A helix-and-strand minibinder on a bacterial semialdehyde dehydrogenase dimerisation domain

The target is a semialdehyde dehydrogenase dimerisation domain-containing protein from bacteria; the sequence used may be one domain of it. The binder is a minibinder of 65 residues.

Target sequence: MMDELEEQTEAIAAGKKPTVAATSHQLAYNVIPGGWKPDADGYNEEEMKLVHETRKILHDPNLPIAATCVRVPVPIGHSESVLIETEKKISVGEARLVLGEAPGVMVEDDPYAKIYPTPLHVAGRDEVYVGRIRDDISSDRGLMLWMVSDNLRKGAALNAVQIAEHALDMGVL
Starting design: SRRLRAARRVAAAVVRHVQALRAALERVRGDGDPSAAIFLVPFRVDGENGDPDDRVDVRLRVVVV

Predicted structure:
Amino acid sequence: MMDELEEQTEAIAAGKKPTVAATSHQLAYNVIPGGWKPDADGYNEEEMKLVHETRKILHDPNLPIAATCVRVPVPIGHSESVLIETEKKISVGEARLVLGEAPGVMVEDDPYAKIYPTPLHVAGRDEVYVGRIRDDISSDRGLMLWMVSDNLRKGAALNAVQIAEHALDMGVL
Amino acid sequence: SRRLRAARRVAAAVVRHVQALRAALERVRGDGDPSAAIFLVPFRVDGENGDPDDRVDVRLRVVVV
Repeated sequence: MMDELEEQTEAIAAGKKPTVAATSHQLAYNVIPGGWKPDADGYNEEEMKLVHETRKILHDPNLPIAATCVRVPVPIGHSESVLIETEKKISVGEARLVLGEAPGVMVEDDPYAKIYPTPLHVAGRDEVYVGRIRDDISSDRGLMLWMVSDNLRKGAALNAVQIAEHALDMGVL
Repeated sequence: SRRLRAARRVAAAVVRHVQALRAALERVRGDGDPSAAIFLVPFRVDGENGDPDDRVDVRLRVVVV
């Protein structure tokens, strides 16, 4: 897949027709919402693997979860757009306070000063960085934020989970 | 306050779930397989000492890129 993406990118830059061999669609400059074997419920094997892996990591075999997998021309993912909806509204002020206190979490959030986390900024760091904390304008109970952590440090996501679990065990959270 | 303590429990649970979703994507996609995932994860955060009036239902939507 990555070799095909690189070849397509080079061909397009040179004004040539890209080759599509590993998938049924050109990946360069495209978004492909499939390419894995589908099942009878309309999901695919990759989406079901994600469901199973998430349940294992969280030690919750009954976690309600659904996923949509998409092939994107982005070699390494580093970022998450997160929408949180709760029965009782959590304010931006409350969210900033509790995230700023959370072990392994750093808040970088002043978009008027162009302060928000990016993969380049957080490279080599262990913490999860959070910014763009704001209300969901489509709901009276929603909160939106952006999270970034370093993909190059395998296990960074597990470290954040281990830190949170440790703090809960000690009664900090 | 009780309200702030509930917010802390939600924040911890959200971080834990988001990082698990990211870790799951890392484990499932092969080396050099460029994919993103969009998740819908409804879950519940238990109340202090099992108090059913202090529990929080959460609907989480995450796009990992």

Structures and outcomes alike were computed, not measured in any experiment, so whether any of these designs really binds is unknown.

The starting design laid one long helix and two strands on the target. The helix set nonpolar residues such as L4, V14 and L25 against the target's V98, I84 and L50, while its arginines reached acidic target residues: R3 to E94, R8 to E101, R22 to E80 and R27 to E53. The first binder strand, from S35, paired backbone to backbone with the target strand around A66, T68 and V70. The second, ending at V65, paired in the same way with the target strand from S79 to E87. Each design below is compared with the parent sequence, the best design up to that point.

The first design carried A11V/L40I/P42D/F43W. It is expected to be a much weaker binder than the parent sequence, which was therefore kept. In the parent, A11 lay on the helix near the target's V98 and L99, L40 paired through its backbone with A66, P42 rested against P64, and F43 came near L63. The variant had no dependable predicted placement, so its new contacts cannot be read. Aspartate's charge may suit the nonpolar surface of P64 poorly, but four swaps came together and none can be singled out.

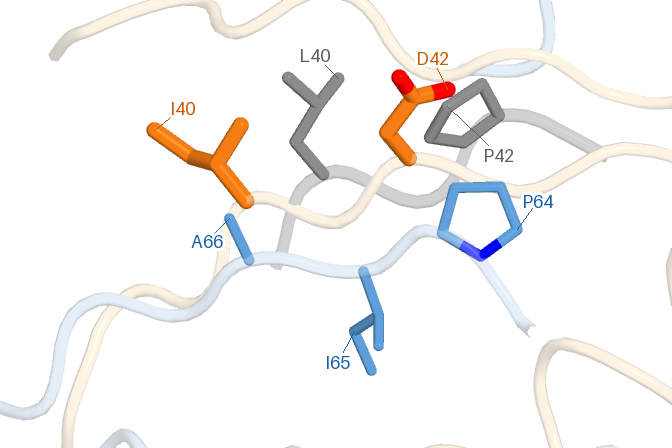
Binder swaps L40I and P42D near target residues P64, I65 and A66, with the old side chains gray, the new ones orange and the target blue. Each close-up shows one of several predicted models, with close polar atoms joined by dashes; the description keeps to bonds found in a majority of the models.

Next came E26S/I38V, again on the starting design. This pair is expected to reduce affinity greatly, and the parent sequence stood. On the helix, E26 had hydrogen-bonded to the target's N151; on the first strand, I38 had paired through its backbone with T68. The variant's pose was too uncertain to show what replaced them. Serine is shorter than glutamate and may not have reached N151, though the pair does not separate that loss from any effect of I38V.

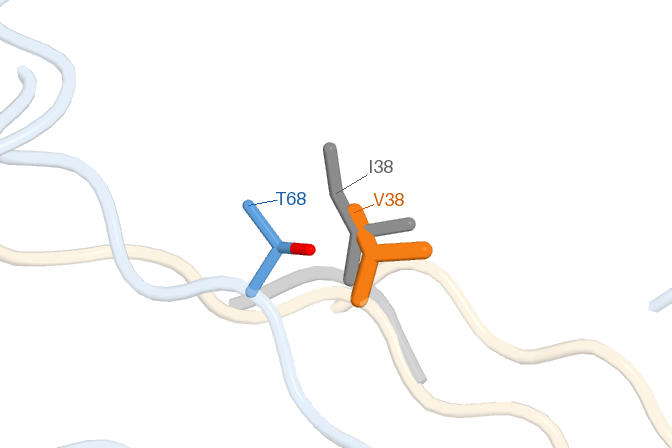
Binder swap I38V beside target residue T68.

The third design combined P34Q/S35A/L40N/R59Q. It is expected to be a weaker binder than the parent, by a plain margin, and was set aside. In the loop before the first strand, P34 had rested on the target's M1 and M2; Q34 touched L27 instead, though its backbone bond with V72 survived. A35 kept S35's contact with W36. N40 lost the backbone pairing with A66, and Q59 lost the salt bridge to E85 while keeping the backbone bond there. Glutamine's polarity may suit the two methionines less well than proline did, but the other losses may count as much.

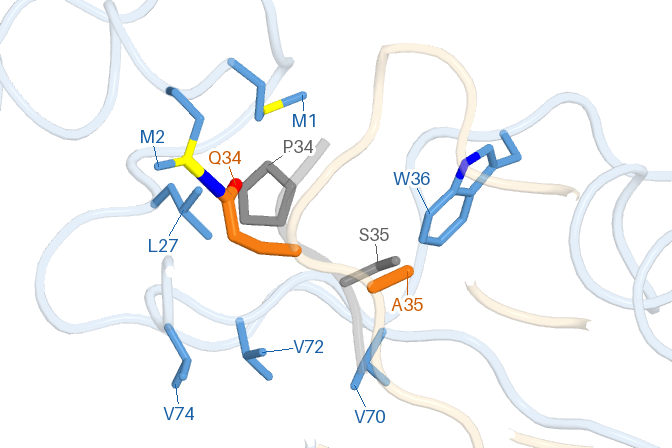
Binder swaps P34Q and S35A near target residues M1, M2, L27, W36, V70 and V72.

R22K/A36V/R59F/V62D followed. The design is expected to bind much more weakly, and the parent sequence carried on. R22, on the helix, had bridged to the target's E80 and hydrogen-bonded to S149 and N151. A36 had paired with V70, R59 had paired with and bridged to E85, and V62 had lain against E80 and V82. No reliable pose emerged for the variant. Aspartate at 62 would bring a negative charge towards the acidic E80, a likely handicap, although the share of each swap is unknown.

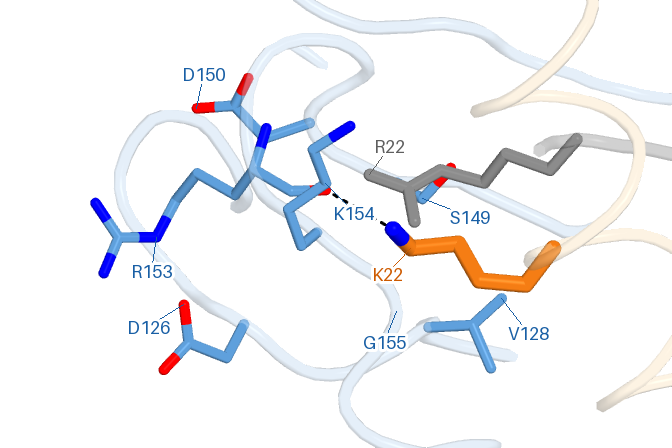
Binder swap R22K near target residues V128, S149, N151 and K154.

The fifth design held R16N/R59Y. It is expected to bind about as well as the parent sequence, which remained the reference. R16, on the helix, had lightly touched the target's L58, V161 and E165; N16 kept only a light touch on L58. On the second strand, Y59 gave up R59's salt bridge to E85 but kept the backbone bond. Elsewhere, the binder's V15 gained contact with M147, while E26 lost its hydrogen bond to N151. The salt bridge at position 59 may therefore add little as long as the backbone pairing holds.

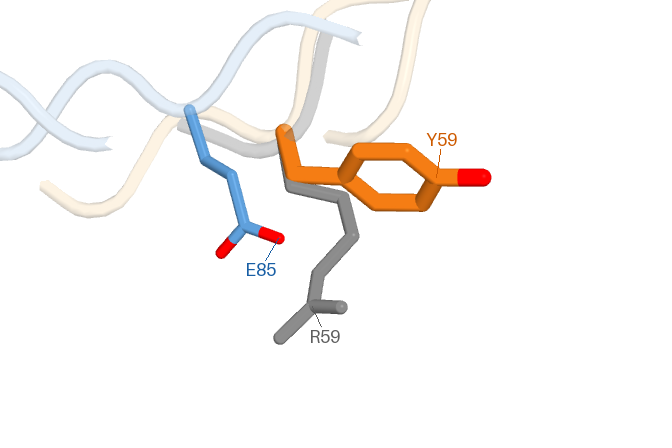
Binder swap R59Y beside target residue E85.

G32W/A37Q/D57Y/R61I was tried next. It is expected to be a far weaker binder, and the parent was kept. In the loop, G32 had shared a backbone bond with the target's M2. A37 sat close to L50 and T68, D57 paired with E87 despite their matching negative charges, and R61 paired with and lay against L83. The prediction settled on no firm placement. Tryptophan is vastly larger than glycine and may not fit beside M2, but any of the four could be to blame.

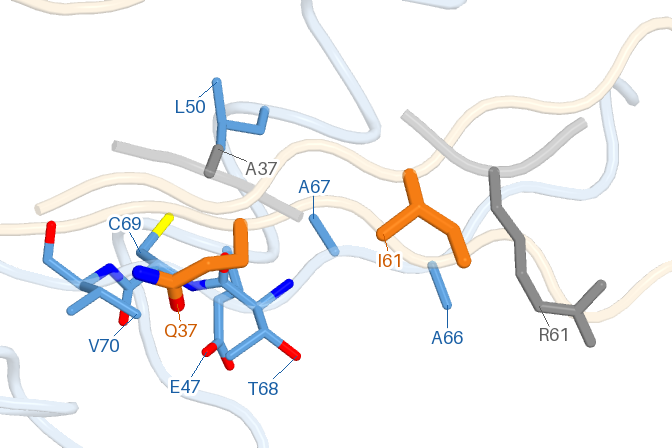
Binder swaps R61I and A37Q near target residues L50, A66, A67, T68 and C69.

The seventh design made two swaps, D33E/P42R. It is expected to be a much stronger binder than the parent sequence, and it became the new parent. In the loop, D33 had bridged to the target's R71 while lying near the like-charged E46; E33 only brushed M1 and R71. At the end of the first strand, R42 kept P42's contact with P64 and added a backbone hydrogen bond to it. A11 also gained contact with L99. Proline has less backbone hydrogen-bonding capacity than other residues, which may explain the new bond, but the pair does not show which swap mattered more.

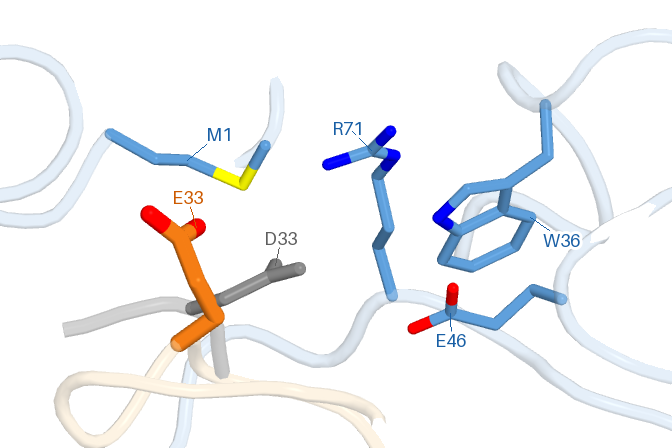
Binder swap D33E near target residues M1, W36, E46 and R71.

On this new parent, A23F/R29A was built. It is expected to reduce affinity greatly, so the parent stayed. A23, on the helix, had only grazed the target's I57; F23 pressed on I57, A156 and A160. A29 traded R29's light contacts for others just as light. Yet the whole binder shifted, and R3's salt bridge with E94 and L4's contacts with L97 and V98 were lost. Phenylalanine's bulk may have forced the shift, though R29A was also present.

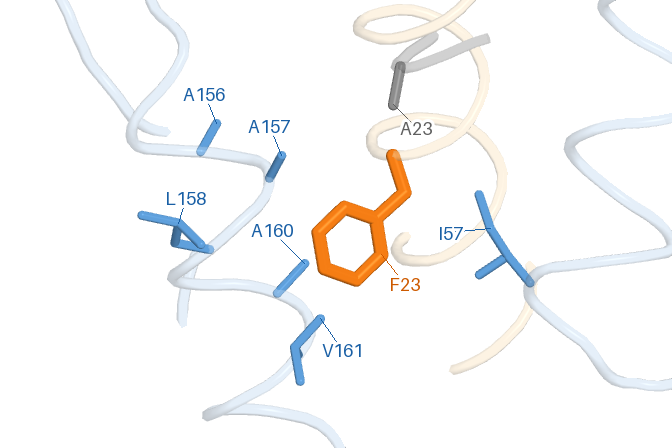
Binder swap A23F near target residues I57, A156, A157, A160 and V161.

L4M/A23Q/R27F/V65N came next. This design, too, is expected to be a much weaker binder, and the parent sequence was retained. Q23 gained contact with the target's I57 and L158, but M4 lost L4's hold on L97 and V98. F27 lay against E53 without R27's salt bridge, and N65 lost V65's backbone pairing with H78 and S79. The binder moved again, and R3's bridge to E94 disappeared. Uncharged phenylalanine cannot replace arginine's attraction to E53, a probable part of a loss shared among four swaps.

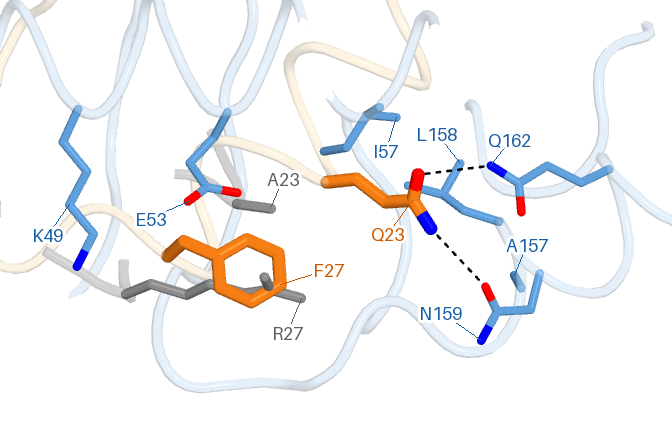
Binder swaps R27F and A23Q near target residues K49, E53, I57, L158 and Q162.

The tenth design paired R59E/V65A. It is expected to bind far more weakly than the parent, which was kept. R59 had paired with and bridged to the target's E85; E59 instead paired with L83 and placed its negative charge near E85. A65 lost the backbone bonds that V65 had made with H78 and S79. The pose shifted, and R3 and L4 lost their main contacts. Repulsion between E59 and E85 is a reasonable suspect, but V65A may have contributed.

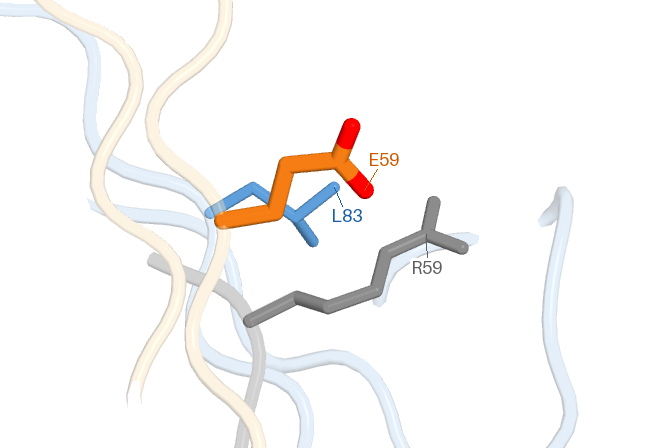
Binder swap R59E beside target residue L83.

Then came A7L/R22S/I38V/L40D. It is expected to enhance affinity by a plain margin, and it replaced the parent sequence. On the helix, A7 had touched the target's V98; L7 reached I90 and E94. R22 had bridged to E80 and hydrogen-bonded to the backbone of H78, whereas S22 hydrogen-bonded to E80 and K154. V38 and D40 kept the backbone pairings with T68 and A66. Leucine's larger nonpolar side chain may have helped beside I90, but the four swaps cannot be ranked.

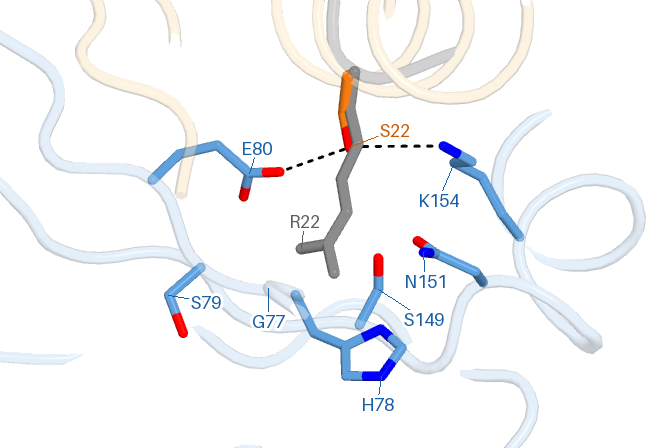
Binder swap R22S near target residues H78, S79, E80, N151 and K154.

R8M/V63S was tested on the updated parent. The design is expected to be neither clearly stronger nor clearly weaker, and the parent stayed in place. M8 kept R8's contact with the target's V98 but lost the salt bridge to E101, since methionine carries no charge. S63 kept V63's backbone bond with S81. R5 and R9 gained contacts with L168 while R3 lost its bond to the backbone of K89, so gains and losses may have roughly cancelled.

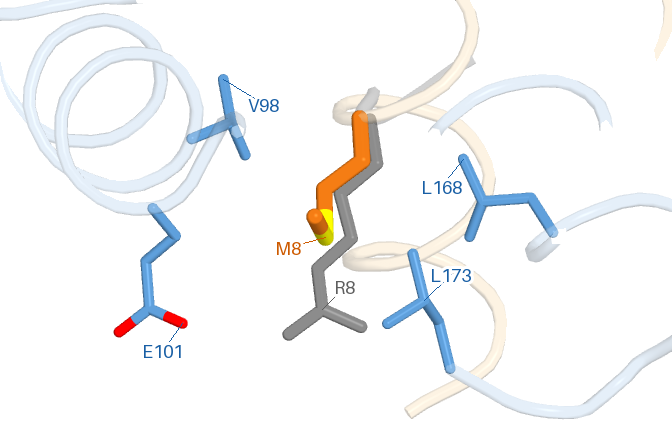
Binder swap R8M near target residues V98, E101, L168 and L173.

The next design carried R9V/V38N. It is expected to be a much weaker binder, and the parent sequence was unchanged. R9 had only grazed the target's L168, and V9 made no lasting contact. N38 kept the backbone pairing with T68. Elsewhere, D57 drew closer to E87, and P34 lost its contact with M1. These modest changes do not explain so large a drop.

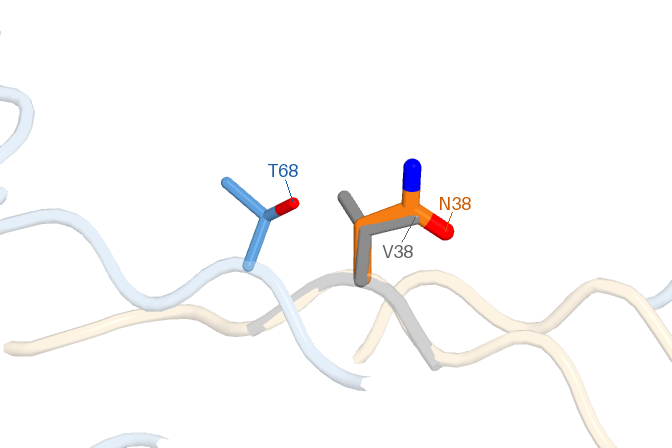
Binder swap V38N beside target residue T68.

R8I/V41W followed. It is expected to reduce affinity greatly, leaving the parent as it was. R8 had touched the target's V98 and bridged to E101; V41, on the first strand, had rested on L63 and I65. The variant could not be placed with any certainty. Tryptophan is much larger than valine and may not fit against L63 and I65, although R8I also removed a charge.

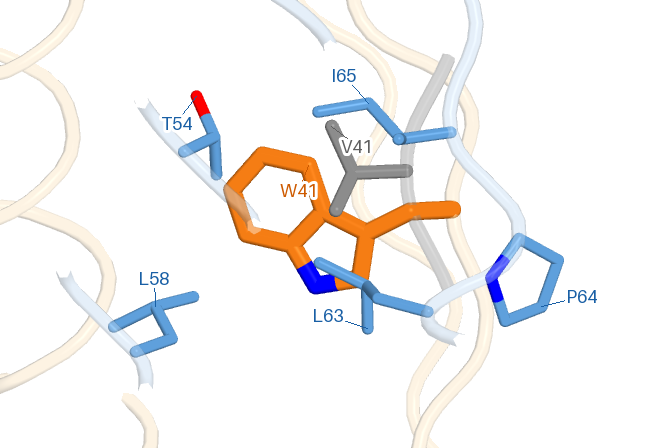
Binder swap V41W near target residues T54, L58, L63, P64 and I65.

R9K/E26Y/A37I/R59H was next. The design is expected to be far weaker, and the parent was kept. R9 had lightly touched the target's L168, E26 had hydrogen-bonded to N151, A37 had sat close to L50, T68 and C69, and R59 had paired with E85. The modelled complex was too unsure to reveal the replacements. Isoleucine's added bulk may have crowded the spot beside L50, but the swaps remain entangled.

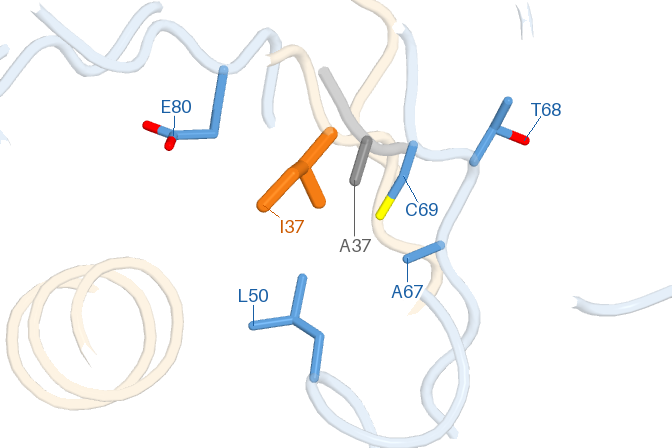
Binder swap A37I near target residues L50, A67, T68 and C69.

Another design carried L4E/A24Q/R29G/D40S. It is expected to bind much more weakly, so the parent sequence held. L4 had lightly touched the target's L97 and V98, A24 had lain against E53 and T54, R29 had come near E46 and G77, and D40 had paired with A66. Again there was no trustworthy pose. A charged glutamate suits nonpolar L97 and V98 badly, one plausible cause among four.

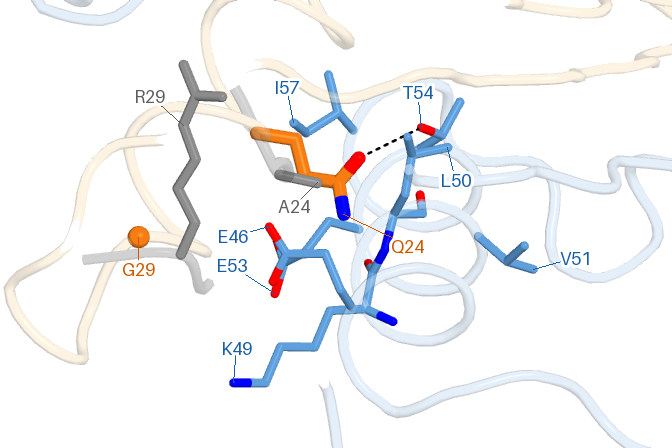
Binder swaps A24Q and R29G near target residues E46, K49, L50, E53 and T54.

The last design joined S22N/L60V. It is expected to be a much weaker binder than the parent, which was kept. N22 held S22's hydrogen bond to the target's E80 but exchanged K154 for N151. On the second strand, V60 lost L60's contact with I84 and only skimmed V82 and L83. Q19 also lost its contact with V128. Valine's smaller side chain may account for the lost contact with I84, though S22N cannot be excluded.

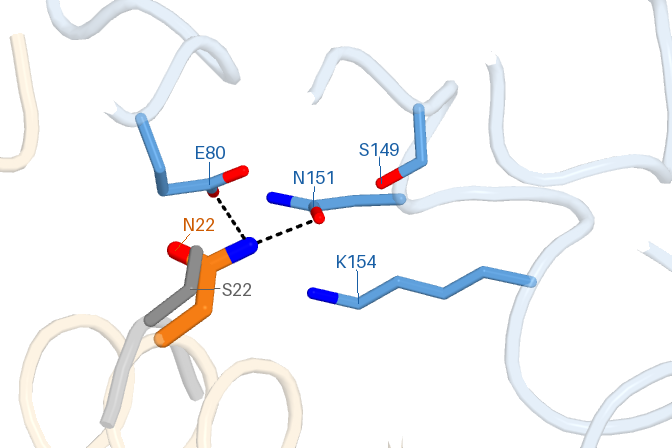
Binder swap S22N near target residues E80, S149, N151 and K154.

The best design overall was thus the one that introduced A7L/R22S/I38V/L40D on top of D33E/P42R. It is expected to be a much stronger binder than the starting design.

Final design: SRRLRALRRVAAAVVRHVQALSAALERVRGDGEPSAAVFDVRFRVDGENGDPDDRVDVRLRVVVV

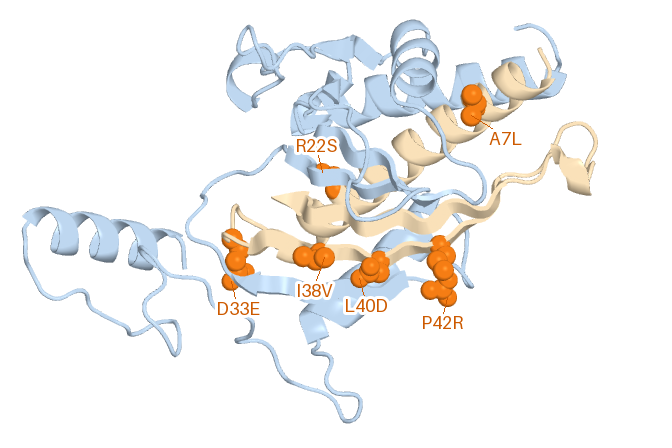
The whole final complex, target pale blue and binder pale orange, with side chains that differ from the start as orange spheres.

What does this target want from a binder? The predictions favor a helix with a nonpolar face: L4, L7, V14, L21 and L25 meet the target's V98, I90, I84, T54 and L50. Both replacements of L4 accompanied large losses. Position 23 is best left as small alanine, since bulkier residues gained contacts there but came with a shifted pose. Around that face, positive side chains suit the acidic rim, with R3 facing E94 and R27 facing E53. R8 also bridges to E101, yet methionine was tolerated there. At position 22, serine is favored in the best design, while lysine and asparagine appeared only in weaker ones.

On the strands, backbone pairing matters more visibly than side-chain identity. V65 is worth keeping, and arginine at 42 looks better than proline or aspartate. At 40, aspartate is favored, though its contacts do not show why. At 59, tyrosine was tolerated and glutamate, facing E85, was not. The predictions advise against new negative charge near E80 or E85, and against large side chains in tight places such as 23, 32, 37 and 41. Because every design combined swaps, these are leanings and not proofs for any single residue.